The target is the acyl-CoA thioester hydrolase YbgC from Spirochaetota.

Target sequence: MHIFPVRVYYSDTDCGGIVYHARYLDFAEHARTELLREIAQRHRFDGNQSAMLNLSKTGFVVKSITIDYRKPAKLDDLLEVRTTVTSMKRFSMTLTQQVFKDEDLIADLLVKVAAIHLDTLKPQPLGDDLQKAFLGG

Starting nanobody (VHH), numbered sequentially along the chain: QVQLQESGGGLVQPGGSLRLSCAASGSDISEYLAGWYRQAPGKQREPVAISFQYSPPLYAEPVKGRFTISRDNAQNKVYLQMNSLKPEDTAVYYCWLFDWDTGKESWGQGTQVTVSS

Predicted structure:
Amino acid sequence: MHIFPVRVYYSDTDCGGIVYHARYLDFAEHARTELLREIAQRHRFDGNQSAMLNLSKTGFVVKSITIDYRKPAKLDDLLEVRTTVTSMKRFSMTLTQQVFKDEDLIADLLVKVAAIHLDTLKPQPLGDDLQKAFLGG
Amino acid sequence: QVQLQESGGGLVQPGGSLRLSCAASGSDISEYLAGWYRQAPGKQREPVAISFQYSPPLYAEPVKGRFTISRDNAQNKVYLQMNSLKPEDTAVYYCWLFDWDTGKESWGQGTQVTVSS
């Protein structure tokens, strides 16, 4: 499970003082980007270059997002985006991303992502090494 | 079974424009990765443009800024707008659908684009 902290700022709220619903998608995206950054750093440090398939050459694209809004969040709230890989397929994976304030579930996202090789523009299989990297192996 | 029918190819002068259309039947294209490939004489088939369901499209370097891929999910069609055409763009253009979950591909029969003076 990956945890990404988010502070709610003025720009994240509507005139009623609660987080505008679309901002949760950005919070989730930033959390996924930081997860990828950490994976890339871990594999460079471990020297397993082939397992990461050169992440600078891999594009991760969103296939779909389902989001369920449970409770509002407000200006200056400190949130956590908790990301878990819940399934892996040959060309795609499913992430559960939950936004918490303390122990309160604020929003619940189901995100399907897929990989494209950026030089060839072809779908890239999520091989065993890449699957192990995302699952913390 | 998905069936794909391309149209809109033809002969055009350099600098001209064409709009390719791909009509799909047998499945809803909103469930697929969609794209256009091309094959020039004596070369391998290569991707040109890839349209995702909810992400910005990707383009091959030679066509960036000149070609635009789009979808019409209501009409079940995929389009390729080709502007500033060059002789190097001469090829048979193929419509392509890809199922992310199974890895299955579907291809059209192709439409010829010829760019010459």
């Amino acid at each position: 499970m990956h945890i990404f902290p988010v502070r709610v700022y003025y720009s994240d709220t509507d005139c009623g003082g609660i987080v505008y619903h679309a901002r949760y998608l950005d919070f989730a995206e930033h959390a996924r980007t930081e997860l990828l950054r950490e994976i890339a750093q871990r594999h460079r440090f471990d020297g397993n270059q082939s397992a990461m398939l050169n992440l600078s050459k891999t594009g991760f694209v969103v296939k779909s997002i389902t989001i369920d809004y449970r409770k509002p969040a407000k200006l200056d709230d400190l949130l956590e985006v908790r990301t878990t890989v819940t399934s892996m397929k040959r060309f795609s994976m499913t992430l559960t991303q939950q936004v918490f304030k303390d122990e309160d579930l604020i929003a619940d996202l189901l995100v399907k992502v897929a990989a494209i090789h950026l030089d060839t523009l072809k779908p890239q299989p999520l091989g065993d090494d890449l699957q192990k990297a995302f699952l913390g192996g | 079974q998905v069936q794909l029918q391309e149209s809109g190819g033809g002969l055009v002068q350099p600098g001209g424009s064409l709009r390719l259309s791909c009509a799909a039947s047998g499945s809803d294209i909103s469930e697929y990765l969609a794209g256009w490939y091309r094959q020039a004489p004596g070369k391998q088939r290569e991707p040109v443009a890839i349209s995702f369901q909810y992400s910005p499209p990707l383009y091959a370097e030679p066509v960036k800024g000149r070609f635009t891929i789009s979808r019409d999910n209501a009409q079940n069609k995929v389009y390729l707008q080709m502007n500033s055409l060059k002789p190097e763009d001469t090829a048979v253009y193929y419509c392509w659908l890809f199922d992310w979950d199974t890895g299955k591909e579907s291809w059209g029969q192709g439409t010829q684009v010829t760019v010459s003076s």

All structures and binding changes described here are computed predictions, not measurements.

The first mutant combines p.Leu33Gln in CDR1 with p.Asp101Glu in CDR3, and it is disfavored by the calculation. One mutation makes a hydrophobic side chain polar, and the other lengthens an acidic one. Neither the starting nanobody nor the mutant is placed reliably on the target, so contacts cannot explain the difference. The starting sequence remains the reference, the design on which the next mutant is built and against which it is judged.

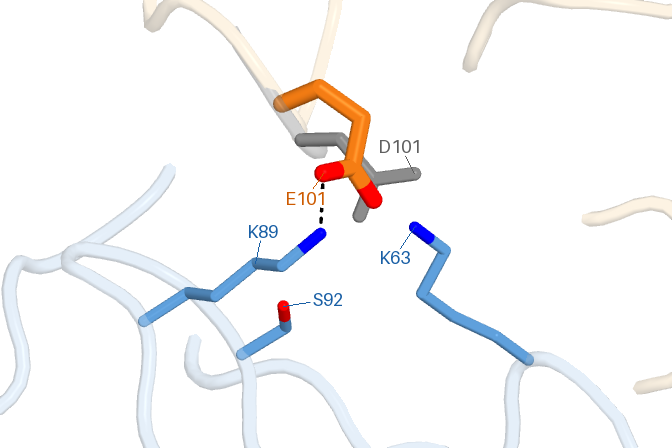
The site of p.Asp101Glu, with the old side chain in gray, the new one in orange, and target residues Lys63, Lys89 and Ser92 in blue. Dashes in these pictures mark polar contacts in a single prediction; the discussion ignores those that don't recur across predictions.

In CDR2, p.Phe52Leu and p.Tyr54His together are favored, and this mutant becomes the reference. The nanobody now takes up a defined position: Leu52 rests against the target's Val61, while His54 lies against the target's Lys63 and hydrogen-bonds to its backbone. Both new side chains are smaller than the old ones, which may let the loop approach this target strand, though the pair does not reveal which mutation matters more.

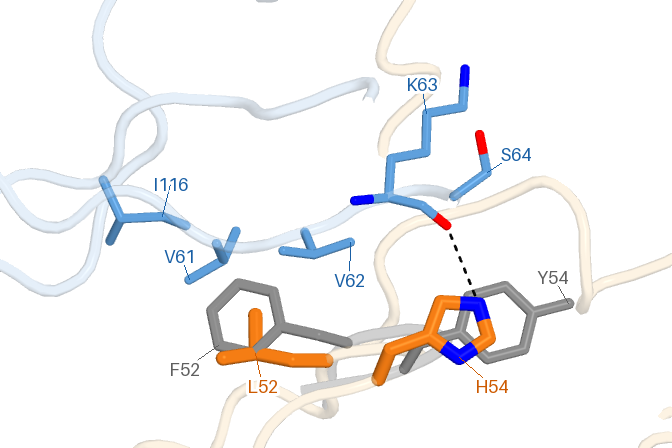
The mutations p.Tyr54His and p.Phe52Leu beside target residues Val61 to Ser64 and Ile116.

On its own, p.Gly103Glu in CDR3 is disfavored. Gly103 only grazes the target's Phe91, and with glutamate there the complex no longer has a dependable arrangement. In this sequence context, the loop may be unable to accommodate the added bulk and charge.

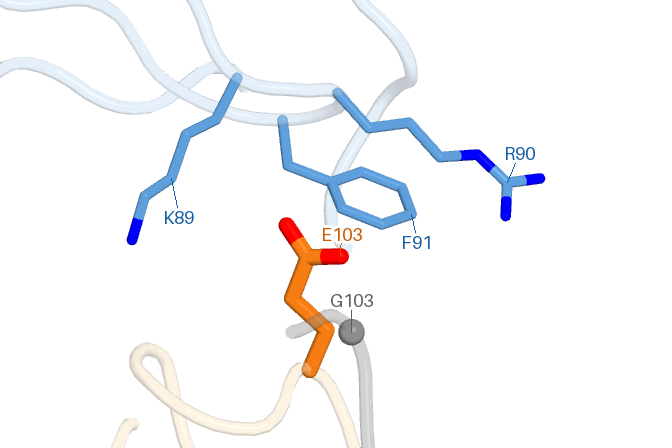
The site of p.Gly103Glu, with target residues Lys89, Arg90 and Phe91.

Combining p.His54Gly, p.Phe98Trp and p.Trp100Phe gives a mutant that the calculation disfavors. All three positions touch the target in the reference: His54 meets Lys63, Phe98 sits against Phe91 and Pro123, and Trp100 covers Val61, Lys63 and Ala114. The mutant cannot be placed with confidence. Shrinking residues 54 and 100 plausibly removes useful packing, but no single mutation can be blamed.

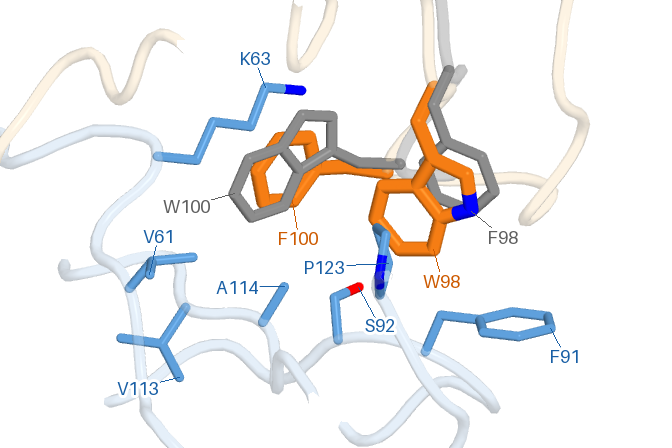
The mutations p.Trp100Phe and p.Phe98Trp among target residues including Val61, Lys63, Phe91, Ala114 and Pro123.

The pair p.Leu33Tyr and p.Gly103Phe is strongly disfavored. In the reference, Leu33 makes a hydrophobic contact with the target's Ile116, and Gly103 sits at the edge of the target's Phe91. Aromatic rings at these positions may crowd the interface, which would fit the loss of a defined binding mode.

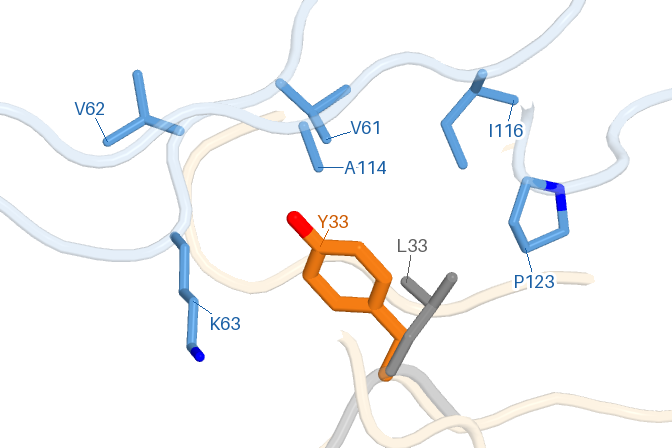
The site of p.Leu33Tyr, with the mutant laid onto the reference's pose near target residues including Val61, Ala114, Ile116 and Pro123.

With p.Leu52Phe and p.Tyr59Trp, both in CDR2, the nanobody is disfavored by the calculation. Leu52 had contacted the target's Val61, whereas Tyr59 only brushed the target's Leu121. Placement becomes uncertain, as it was in the starting sequence, which also has Phe52. This suggests that the ring fits poorly beside Val61, although Trp59 may contribute.

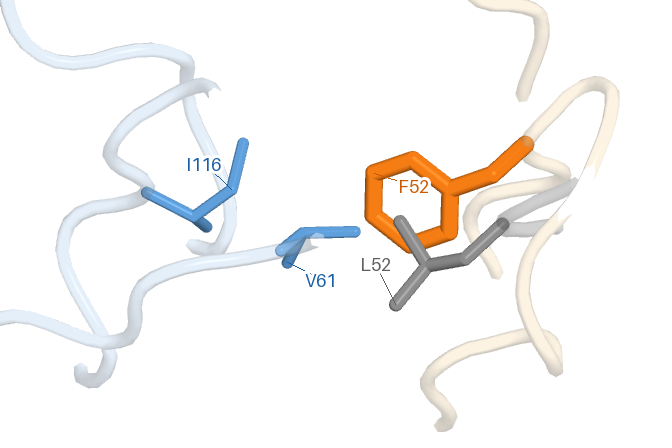
The mutation p.Leu52Phe next to target residues Val61 and Ile116.

Two CDR3 mutations, p.Phe98Leu and p.Gly103Asn, are heavily disfavored as a pair, and no reliable complex emerges. Leucine lacks the flat ring that Phe98 presents to the target's Phe91 and Pro123, and asparagine adds a polar group near that same Phe91. Either change could disturb this nonpolar patch.

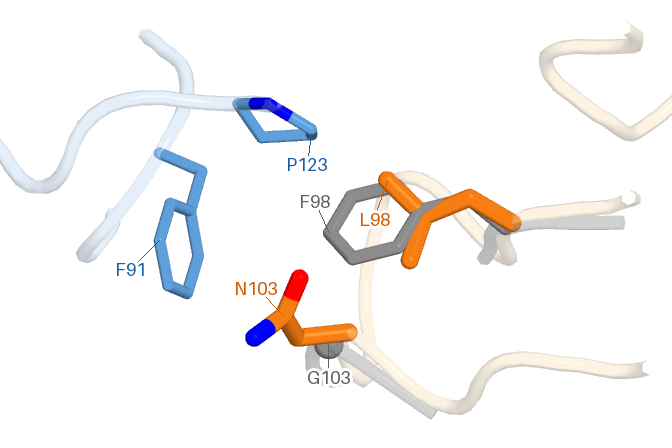
The mutations p.Phe98Leu and p.Gly103Asn with target residues Phe91 and Pro123.

The next mutant carries p.Leu52Met, p.Leu58Arg and p.Tyr59Ile, and the calculation disfavors it by a wide margin. The reference uses Leu52 against the target's Val61 and Leu58 against the target's Ile116 and Leu121, while the mutant finds no settled position. A charged arginine on this hydrophobic surface is a likely cause, but it is not tested alone.

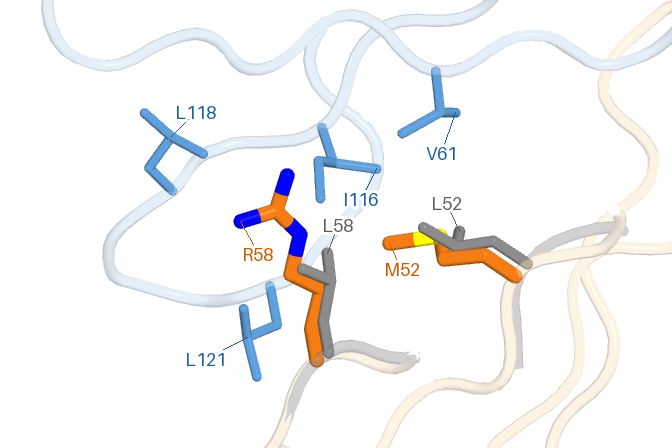
The mutations p.Leu58Arg and p.Leu52Met near target residues Val61, Ile116, Leu118 and Leu121.

Together, p.Glu31Asp, p.Gln53Glu and p.His54Tyr are neither favored nor disfavored, so the reference stays. Tyr54 lies against the target's Lys63 and Ser64 but lacks the backbone hydrogen bond that histidine made. Asp31 gains a faint contact with Lys63 as position 53 loses one. Elsewhere, the nanobody's Tyr37 reaches the target's Lys122, and its Trp100 leaves the target's Val61. These exchanges appear to cancel.

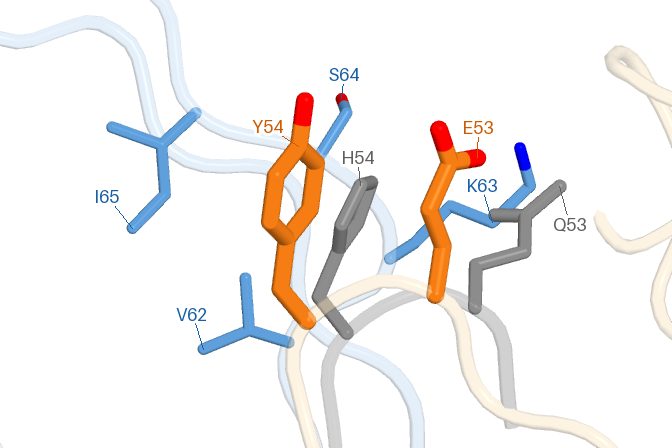
The mutations p.His54Tyr and p.Gln53Glu along target residues Val62 to Ile65.

Pairing p.Leu52Ala with p.Phe98Trp leaves the calculation essentially unchanged, and the mutant is not kept. Alanine still touches the target's Val61, and tryptophan retains the contacts with the target's Phe91 and Pro123. In the nanobody framework, Tyr37 gains hydrogen bonds to the target backbone at Thr120 and Leu121 and leans on Lys122, while His54 stops packing against the target's Lys63. A small residue at 52 and a larger ring at 98 are thus tolerated, at least together.

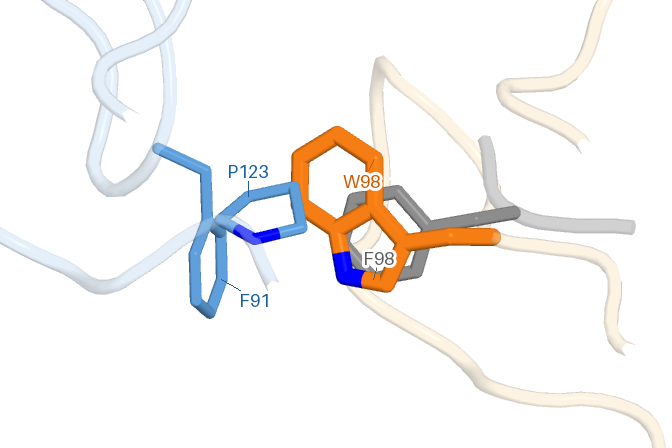
The site of p.Phe98Trp, with target residues Phe91 and Pro123.

The combination of p.Ser55Tyr, p.Leu58Ile and p.Asp101Ser is strongly disfavored and leaves the binding mode unresolved. Serine cannot replace the salt bridges from Asp101 to the target's Lys63 and Lys89. Isoleucine alters the shape offered to the target's Ile116 and Leu121, and tyrosine adds bulk where Ser55 skimmed the target's Val61. Any of these could account for the result.

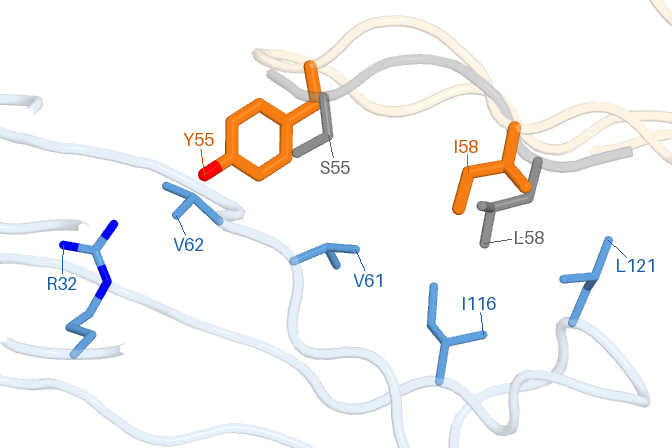
The mutations p.Leu58Ile and p.Ser55Tyr with target residues Arg32, Val61, Val62, Ile116 and Leu121.

A mutant with p.Glu31Asn, p.Phe98Trp and p.Gly103Glu is strongly favored, and all three mutations pass into the new reference. Asn31 hydrogen-bonds to the target's Lys63, where Glu31 had no lasting contact, and Trp98 stays against the target's Phe91 and Pro123. Glu103 lies along the target's Lys89 and Phe91, hydrogen-bonding to the backbone of Arg90, Phe91 and Ser92 and to the Ser92 side chain. A run of backbone amides with a nearby hydroxyl suits a carboxylate well. The nanobody's Tyr37 again engages target residues Thr120 to Lys122, although His54 loses its packing against Lys63 and Asp101 its salt bridge to Lys89.

Recall that p.Gly103Glu alone is disfavored, and that p.Phe98Trp has appeared only in disfavored or neutral mutants. The glutamate's value seems to depend on Trp98, Asn31 or both, so a mutation that fails alone can be worth revisiting in another context.

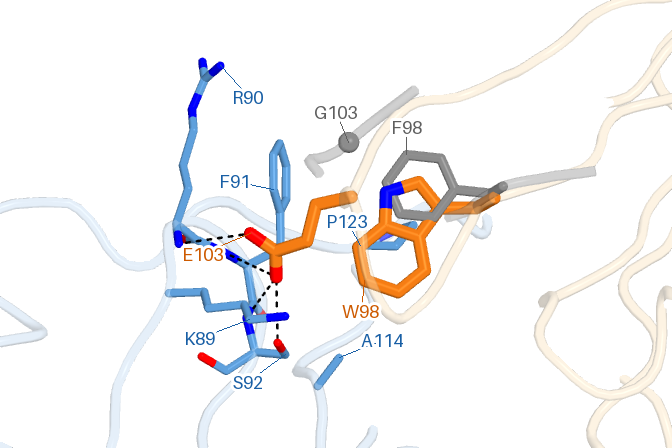
The mutations p.Gly103Glu and p.Phe98Trp with target residues Lys89 to Ser92, Ala114 and Pro123.

Against this reference, p.Leu58Met makes no appreciable difference and is not retained. Methionine contacts the target's Leu121 just as leucine does, suggesting that a flexible hydrophobic side chain of similar size can do the same job.

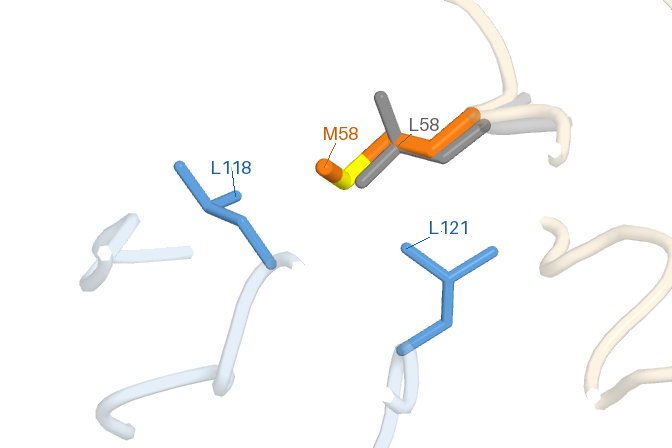
The mutation p.Leu58Met beside target residues Leu118 and Leu121.

For p.Gln53Glu, the calculation shows no preference, and Gln53 stays. Both side chains make only glancing contact with the target's Lys63. Placing a negative charge near a lysine does not by itself create a salt bridge.

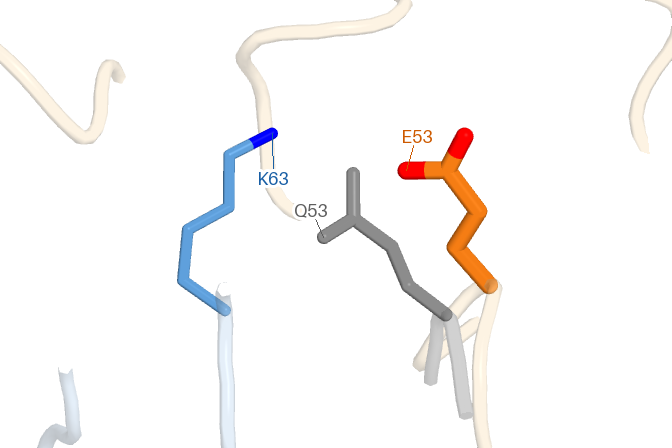
The site of p.Gln53Glu, with target residue Lys63.

In CDR3, p.Glu105Ile is strongly favored by the calculation and joins the reference. Glu105 had formed a salt bridge with the target's Lys122, which isoleucine hardly reaches. The nanobody's Trp98 gains contact with the target's Ala114. Meanwhile its Leu33, Trp107 and Tyr37 lose, respectively, packing against the target's Pro123, packing against Lys122 and the hydrogen bond to the Leu121 backbone. These contacts do not readily explain so large a gain. Isoleucine may help seat CDR3, but that is conjecture.

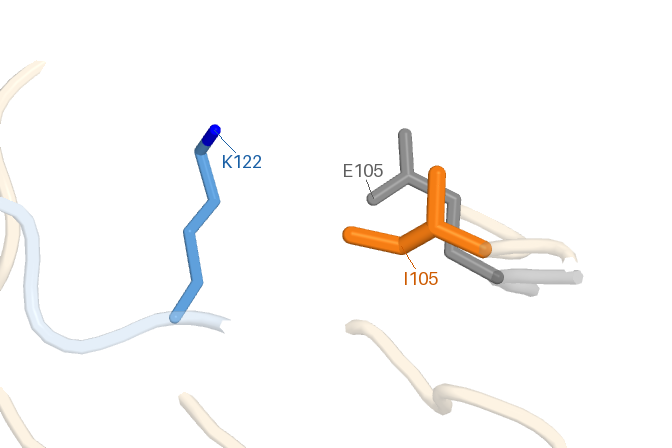
The mutation p.Glu105Ile next to target residue Lys122.

Tested alone, p.His54Tyr comes out about level with the reference, which keeps His54. Histidine lies against the target's Lys63 and hydrogen-bonds to its backbone, whereas tyrosine makes no persistent contact. Those interactions therefore seem dispensable here, hinting that p.Phe52Leu was the more important half of the early CDR2 pair.

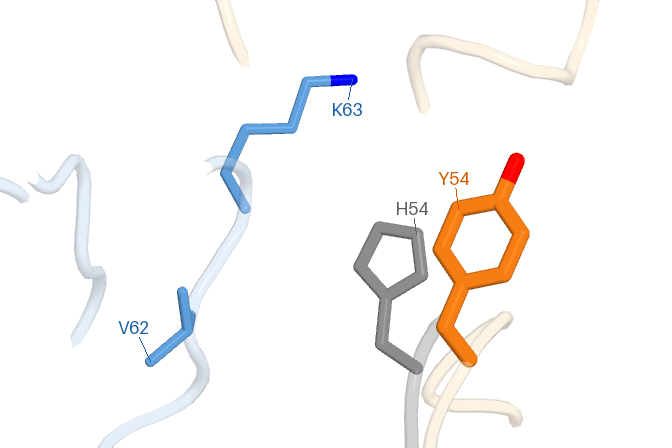
The site of p.His54Tyr, with target residues Val62 and Lys63.

The best design overall carries p.Glu31Asn, p.Phe52Leu, p.Tyr54His, p.Phe98Trp, p.Gly103Glu and p.Glu105Ile. The calculation strongly favors it over the starting nanobody and predicts its interface with confidence.

Final sequence: QVQLQESGGGLVQPGGSLRLSCAASGSDISNYLAGWYRQAPGKQREPVAISLQHSPPLYAEPVKGRFTISRDNAQNKVYLQMNSLKPEDTAVYYCWLWDWDTEKISWGQGTQVTVSS

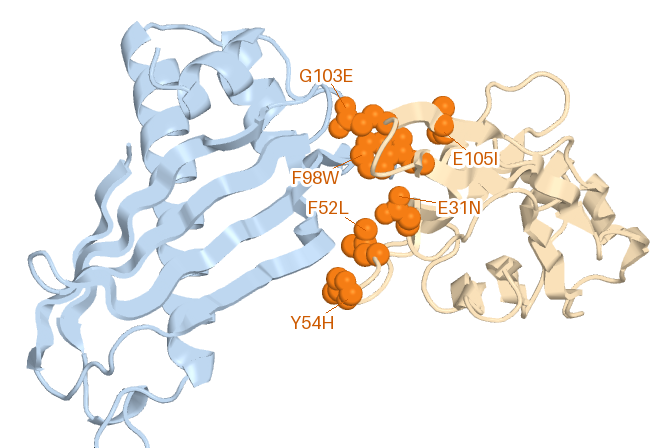
The whole final complex, with the target in pale blue, the nanobody in pale orange and the side chains that differ from the start as orange spheres.

For this target, the predictions favor an aromatic CDR3 core, with Trp98 against the target's Phe91, Ala114 and Pro123, Trp100 across its Val61, Lys63 and Lys112 to Ala114, and Trp96 against its Lys122 and Pro123. Beside that core they favor aliphatic CDR2 residues: leucine or possibly something smaller at 52 for the target's Val61, and Ile50 with leucine or methionine at 58 for its Leu121. Polar groups complete the interface. Glu103 meets the target backbone from Arg90 to Ser92, in the company of Trp98 and Asn31, while Asn31, Asp101 and framework Tyr37 hydrogen-bond to the target's Lys63, Lys89 and Thr120, respectively. Isoleucine is preferred to glutamate at 105, and positions 53 and 54 allow some variation.

The changes to avoid, with the caution that each was tested only in combination, are aromatic rings at nanobody positions 33, 52, 55 and 103, arginine or isoleucine at 58, smaller side chains at 98 or 100, and replacement of Tyr59 or Asp101. Although the site is rich in lysines, the predictions do not reward negative charge for its own sake. They favor close hydrophobic packing, with acidic groups placed where the surrounding loop can bring them to a suitable partner.